# A nanobody against an Aerococcaceae helix-turn-helix protein

The target was an HTH cro/C1-type domain-containing protein from Aerococcaceae, and the sequence used may represent just one domain of it. The binding site was mostly helical, with short stretches of loop.

Target sequence: MSVVSRLRKYKGMTQTDMANHLGISLQAYWKKEKGLTPFSDREKVVVRNFFNDEFPGITIDDIFFNDKVPKVEYINSD

Starting nanobody (VHH): EVQLVESGGGVVQPGGSLRLSCVASRITEPLEVMAWYRQTPGNQRDWLATINIDGSTAYADSVKGRFTVSRDNAKNTVYLQMNSLRPEDTALYYCRDLLRNYWGQGTLVTVSS

Computed backbone of the complex, before any changes:
């Protein structure tokens, strides 16, 4: 289950509610939530900003790349 | 830096109507996805309505059928038409640019009873 799906359900929203927020069809949203097609950069930003109220400090990586891709902080030497 | 300014708040009797405006300035591109929220003291801001650049809209169940969001892209303005107002609609109303994550200062709506 994707992080997006868990956040949506936690907030009590339907897939239709999320589709309307993003300005896409329900079918398009369903495919994106299932991981069959990618969210666009615009959609990722809107989703992150929408859920930031419930989860202050949440990042795009937390929502779309959590535990599926190694996240490495890059530290530049001084 | 985008600046959002809400206006149109005031005191109204139950059953009355108000139209709120949210004007955006200091923008170089058209408004994208915009939303209205409200907040009562001691509570989180509640999402009310969203309007996308293509005009599609979404509403929270608590306001569906009573509130209508609309936009005038030529004026960089978003509106919230509030009808059949109730005392529980008393709140500070905010607009938000969901893409750029900017908030306005809020406009106070008081529904007196």
């Amino acid at each position: 289950m994707s992080v997006v799906s868990r956040l949506r359900k936690y907030k009590g929203m339907t897939q239709t509610d999320m589709a309307n927020h993003l300005g896409i069809s329900l079918q398009a949203y369903w495919k994106k939530e299932k991981g069959l097609t990618p969210f666009s950069d615009r959609e990722k930003v809107v989703v992150r900003n929408f859920f930031n109220d419930e989860f202050p400090g949440i990042t795009i990586d937390d929502i779309f790349f959590n535990d599926k891709v190694p996240k490495v902080e890059y530290i530049n030497s001084d | 830096e985008v600046q959002l300014v809400e206006s149109g708040g005031g005191v109204v009797q139950p059953g009355g109507s108000l139209r709120l405006s949210c004007v955006a300035s200091r923008i170089t591109e058209p408004l994208e996805v915009m939303a209205w929220y409200r907040q009562t003291p001691g509570n989180q801001r509640d999402w009310l309505a969203t309007i996308n650049i293509d005009g599609s809209t979404a509403y929270a169940d608590s306001v569906k059928g009573r509130f209508t969001v609309s936009r005038d892209n030529a004026k960089n303005t978003v509106y919230l038409q509030m009808n059949s107002l109730r005392p529980e609609d008393t709140a500070l109303y905010y607009c938000r640019d969901l893409l750029r994550n900017y908030w306005g200062q809020g406009t106070l709506v008081t529904v007196s009873s």

Residues are numbered sequentially along each chain, not by an antibody scheme. All structures and outcomes described here were computed, and none was tested experimentally.

One part of the target site ran from Asp17 through Asn20 and His21 into a loop containing Gly23 and Ile24. Another presented Arg42, Val45, Val46, Asn49, Phe50 and Asp53. The nanobody initially met the first with CDR2 and the second with CDR1 and CDR3. Each candidate was compared with the template, the best design up to that point.

## The three CDRs across the site

L98W, in CDR3, ranked far lower than the starting template. The binder's Leu98 had rested against target Phe50, with its backbone hydrogen-bonded to Asn49. With tryptophan, no reliable binding arrangement emerged, perhaps because the indole was too large for the space.

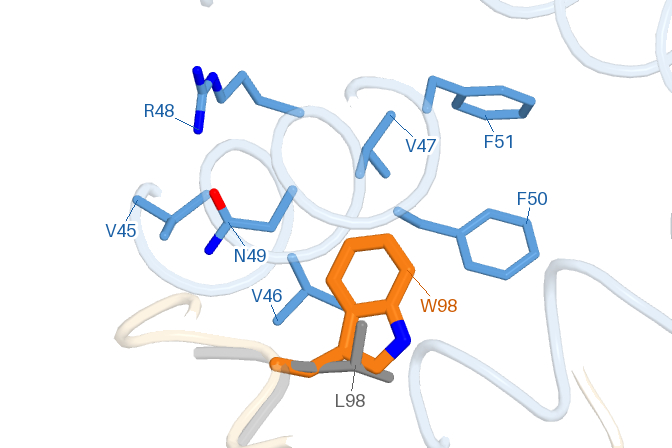
L98W overlaid on the template's pose near target Asn49 and Phe50, with the old side chain gray, the new one orange and target residues blue. Dashes in these pictures mark polar contacts in a single prediction; some don't hold up in repeat predictions, and the text doesn't count them.

The predicted effect of N52K, in CDR2, was strongly negative. The binder's Asn52 had lain against target Gly23 and formed hydrogen bonds to Arg42 and the backbone of Asn20 and His21. The lysine candidate could not be placed with confidence. Unlike an amide, lysine cannot accept a hydrogen bond, and its charge would probably be unwelcome near Arg42.

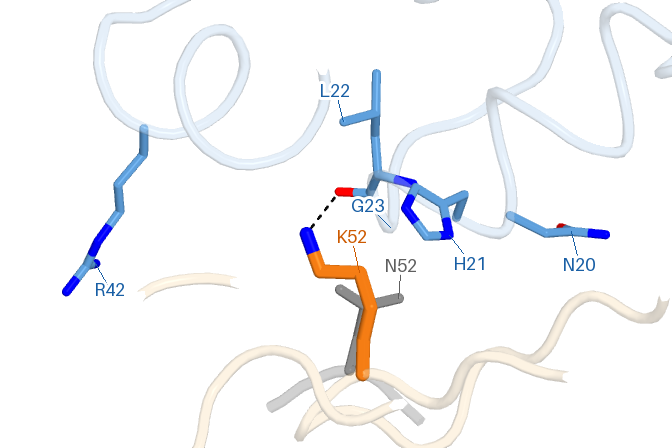
N52K beside target Asn20, His21, Gly23 and Arg42.

E32K, in CDR1, was predicted to weaken binding. The binder's Glu32 had formed a salt bridge with target Arg42. After the charge reversal, the nanobody adopted a different pose, with Lys32 paired to target Asp62. That substitute salt bridge apparently did not make up for leaving the original arrangement.

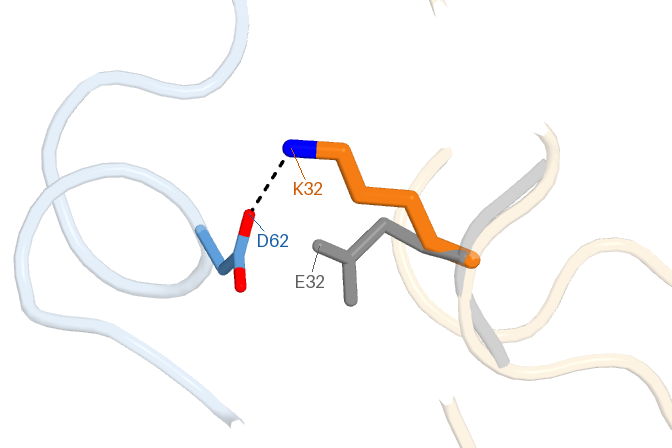
E32K near target Asp62, with the old binder overlaid on the new pose.

L99Q, in CDR3, left the ranking essentially unchanged, and leucine was retained. The binder's Leu99 had covered target Val45 and Val46, whereas glutamine leaned against Arg42 and hydrogen-bonded to its backbone. The main-chain bond to target Asn49 survived. A polar contact seemed to have replaced a hydrophobic one at about equal value.

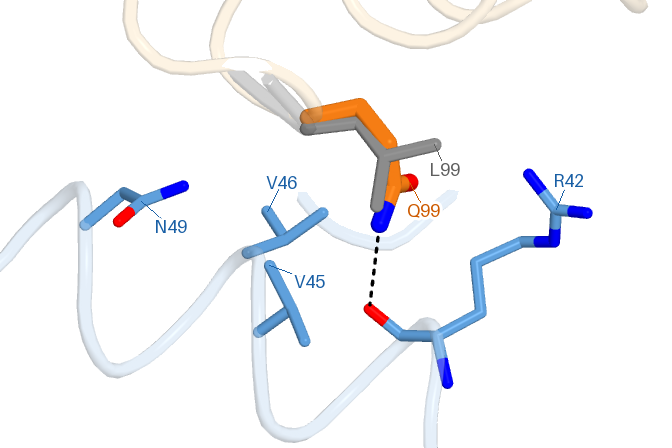
L99Q among target Arg42, Val45, Val46 and Asn49.

The paired CDR3 changes R96F/R100P ranked much lower and yielded no dependable pose. The binder's Arg96 had made a salt bridge to target Asp53 and a hydrogen bond to the Asn49 backbone, while Arg100 had no persistent contact. Phenylalanine could supply neither interaction, and proline may have distorted the loop, but the effects could not be separated.

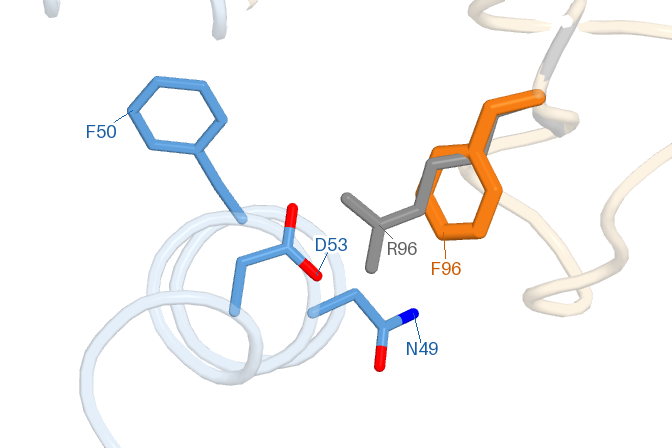
R96F overlaid on the template's pose near target Asn49, Phe50 and Asp53.

A58S, in CDR2, had a roughly neutral predicted effect and was not kept. The binder's Ala58 had only grazed target Asn20. Serine touched target Asp17 and hydrogen-bonded to its backbone, and the binder's framework Gln44 gained a bond to the target's Asp53 backbone. Such bonds may bring little when the same groups could otherwise bond to water.

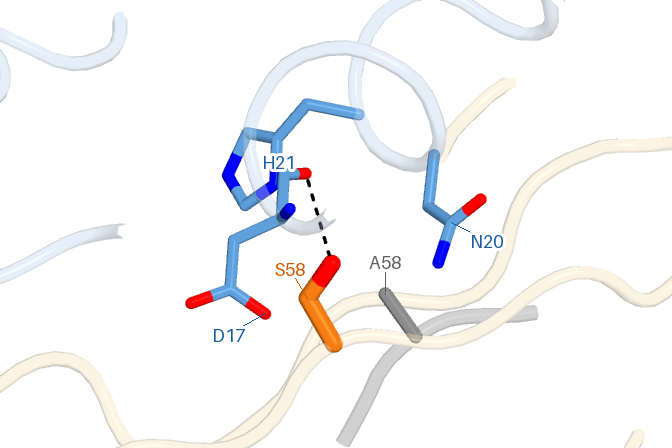
A58S beside target Asp17, Asn20 and His21.

## Around Arg42 and the neighboring hydrophobic patch

For E32S, the predicted effect was sharply negative. Serine removed the binder's salt bridge to target Arg42, and the complex had no convincing pose. Since serine introduced no repelling charge, the result suggested that the carboxylate itself helped position the nanobody.

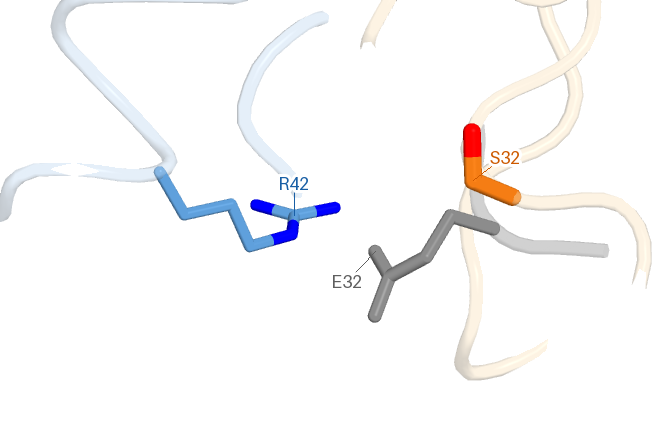
E32S overlaid on the template's pose beside target Arg42.

L99D was predicted to weaken binding greatly. The binder's leucine had lain over target Val45 and Val46, and with aspartate the docking became uncertain. Because glutamine had been tolerated, polarity alone was an unlikely cause. A short, charged side chain beside the valines probably cost too much in lost hydration, even with Arg42 nearby.

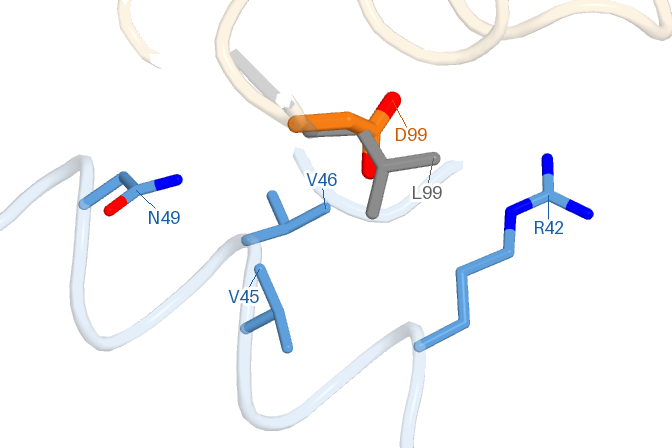
L99D near target Arg42, Val45, Val46 and Asn49.

E32R ranked below the template. As with lysine, the pose shifted, and the binder's residue 32 paired with target Asp62 in place of Arg42. All the replacements tried here were thus consistent with a preference for an acid opposite Arg42.

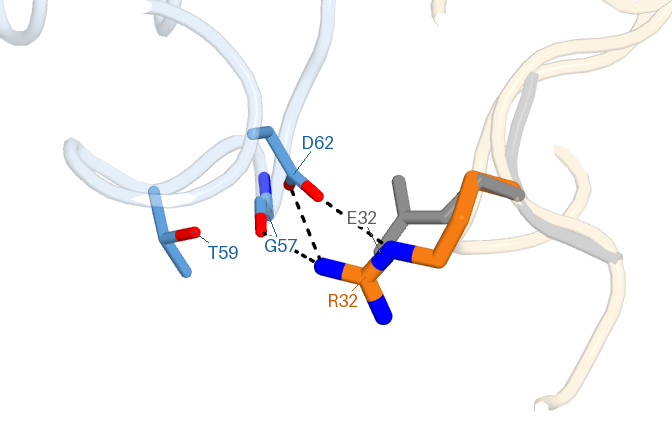
E32R near target Gly57, Thr59 and Asp62, with the old binder overlaid on the new pose.

L98A fell far in the ranking, with no well-defined complex. A methyl group could hardly reproduce the contact of the binder's leucine with target Phe50. Taken with the tryptophan result, this suggested that the position needed a side chain of intermediate size.

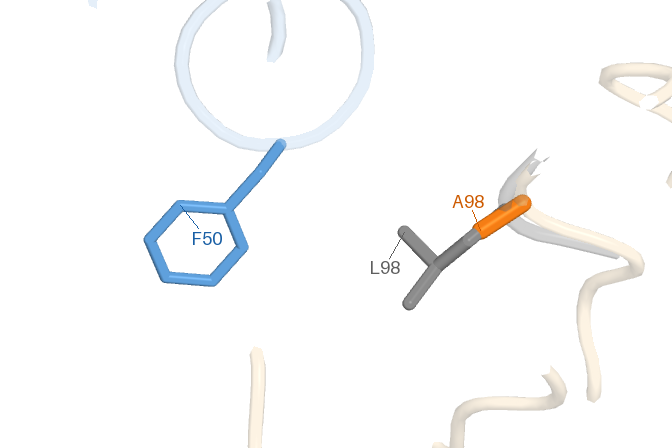
L98A beside target Phe50.

## CDR2 and the surface from Asn20 to Ile24

A58F had a large negative predicted effect. It put a phenyl ring where the binder's alanine had just brushed target Asn20, and no trustworthy pose resulted. The slightness of the original contact apparently did not mean there was room to fill.

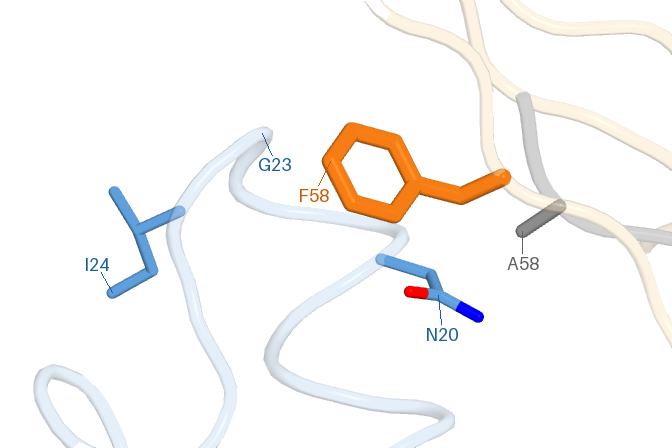
A58F near target Asn20, Gly23 and Ile24.

A58Y also ranked far lower. Tyrosine offered a hydroxyl to the polar surface around target Asn20, yet the nanobody's placement remained unresolved. With serine tolerated and both aromatic residues disfavored, bulk was the likeliest problem at binder position 58.

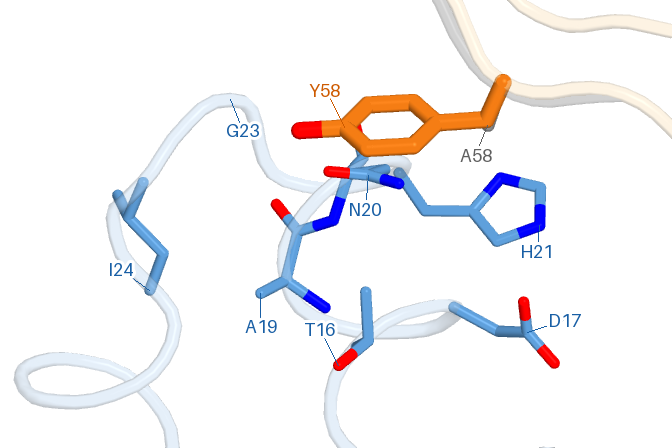
A58Y overlaid on the template's pose near target Asp17, Asn20, His21 and Ile24.

I53L was predicted to strengthen binding, and this candidate became the template. Neither isoleucine nor leucine at this CDR2 position touched the target consistently, although the binder's Ala58 now rested against target His21. A small adjustment of the loop was possible, but the contacts did not clearly explain the gain.

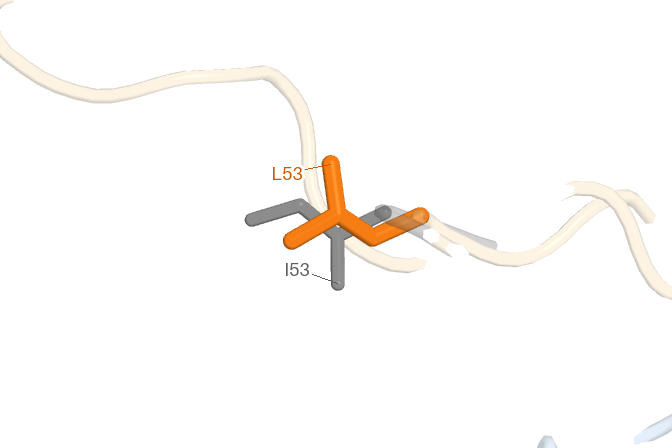
I53L, with no target residue close enough to be drawn.

N52Q/R100G ranked higher still, and both changes were carried forward. In the Leu53 template, the binder's Asn52 had touched target Gly23 and bonded to the backbone of Asn20 and His21, but lacked its earlier bond to Arg42. Glutamine, longer by a methylene, bonded to Arg42 and the backbone of His21 and Leu22, and lay against Leu22 and Gly23. Position 100 in CDR3 had no lasting target contact as either arginine or glycine. This comparison alone could not divide the credit.

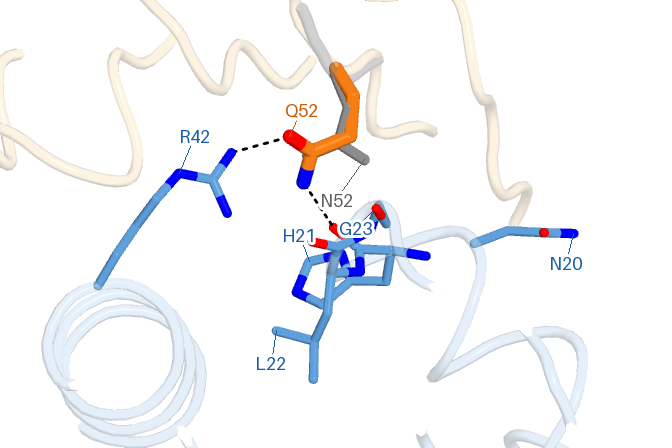
N52Q beside target His21, Leu22, Gly23 and Arg42.

The reversion Q52N had a negative predicted effect, so glutamine stayed. Asparagine returned to the backbone of target Asn20 and His21, giving up Leu22 and Arg42. Because the binder's Gly100 remained in place, this isolated a benefit from Gln52, probably owing to its longer reach. Whether glycine also helped was left open.

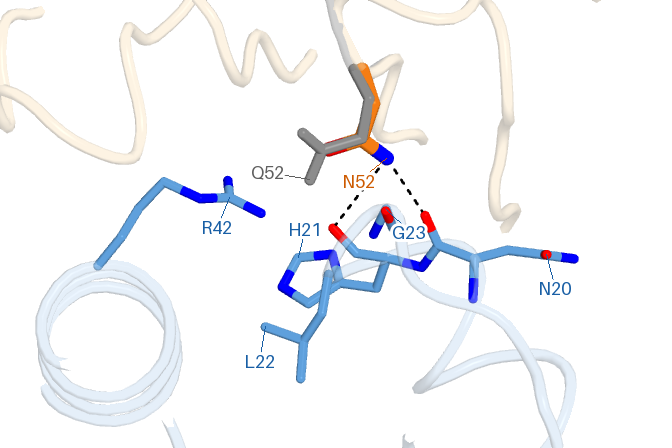
Q52N beside target Asn20, His21, Leu22, Gly23 and Arg42.

With S56Q, predicted binding strengthened, and the change joined the template. The binder's Ser56 had scarcely reached target Asn20. Glutamine lay along Asn20 and Gly23 and formed hydrogen bonds to Asn20 and the backbone of Ile24. A long, neutral amide again seemed suited to this loop, where glycine's lack of a side chain leaves the main chain accessible.

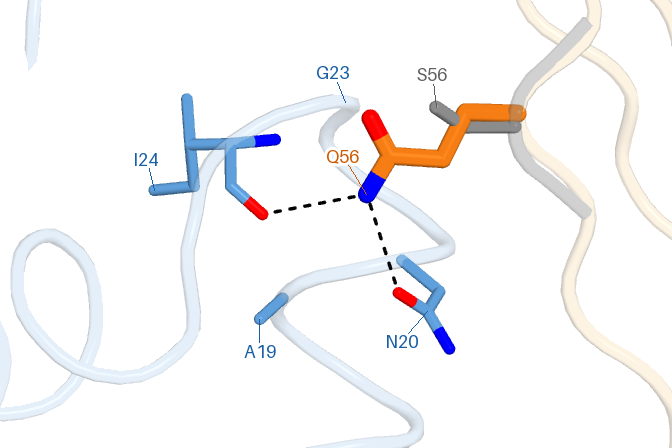
S56Q near target Asn20, Gly23 and Ile24.

## CDR3 against Asn49 and Phe50

L98S ranked lower and was not adopted. The binder's residue 98 kept its backbone hydrogen bond to target Asn49 but lost its packing against Asn49 and Phe50. Elsewhere, the binder's Arg96 settled against Asn49, while Gln52 lost contact with target Leu22. The decline again pointed to the value of leucine's hydrophobic bulk. It was milder than with alanine, but the templates differed, so the two small residues could not be compared directly.

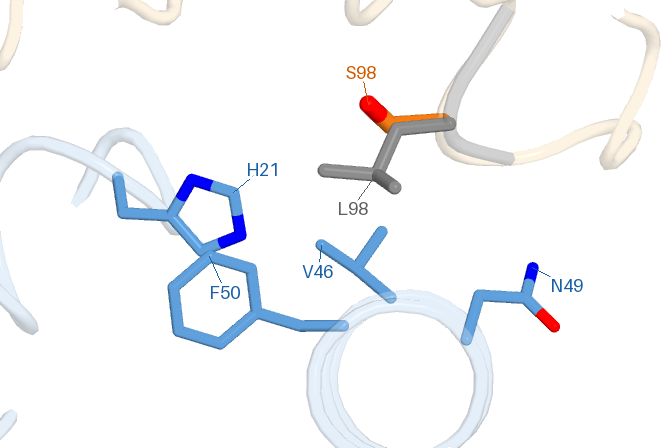
L98S among target His21, Val46, Asn49 and Phe50.

## The assembled interface

The best design carried N52Q/I53L/S56Q/R100G. It ranked far above the starting nanobody, and its interface was predicted with confidence.

Final nanobody: EVQLVESGGGVVQPGGSLRLSCVASRITEPLEVMAWYRQTPGNQRDWLATIQLDGQTAYADSVKGRFTVSRDNAKNTVYLQMNSLRPEDTALYYCRDLLGNYWGQGTLVTVSS

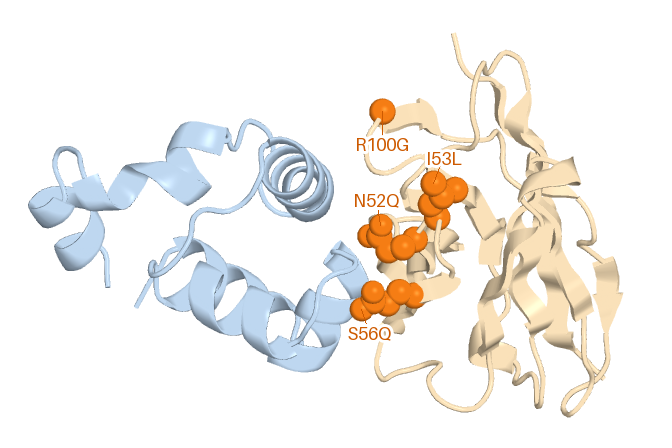
The final complex, with the target pale blue, the binder pale orange and the side chains that differ from the start as orange spheres.

Along the target's Asn20 to Ile24 stretch, the predictions favored glutamines at binder positions 52 and 56, able to reach exposed backbone, and a small residue at 58. Leu53 was favored without a direct contact, and Gly100 was retained with no demonstrated benefit of its own.

Across the rest of the site, they favored Glu32 opposite target Arg42 and a medium-sized hydrophobe, Leu98, against Phe50. Binder position 99 accepted leucine or glutamine, its backbone joining that of residue 98 in bonding to target Asn49. The binder's Arg96 paired with target Asp53 and appeared worth preserving, although it was never changed alone. Further modelled support, not probed by any change, came from binder Val33 on target Val46, Trp47 on Met13 and Phe50, Thr50 on His21, and Lys64 paired with Asp17.

The predictions argued against removing or reversing the charge at binder position 32, and against lysine at 52, aromatic rings at 58, aspartate at 99, and side chains much larger or smaller than leucine at 98.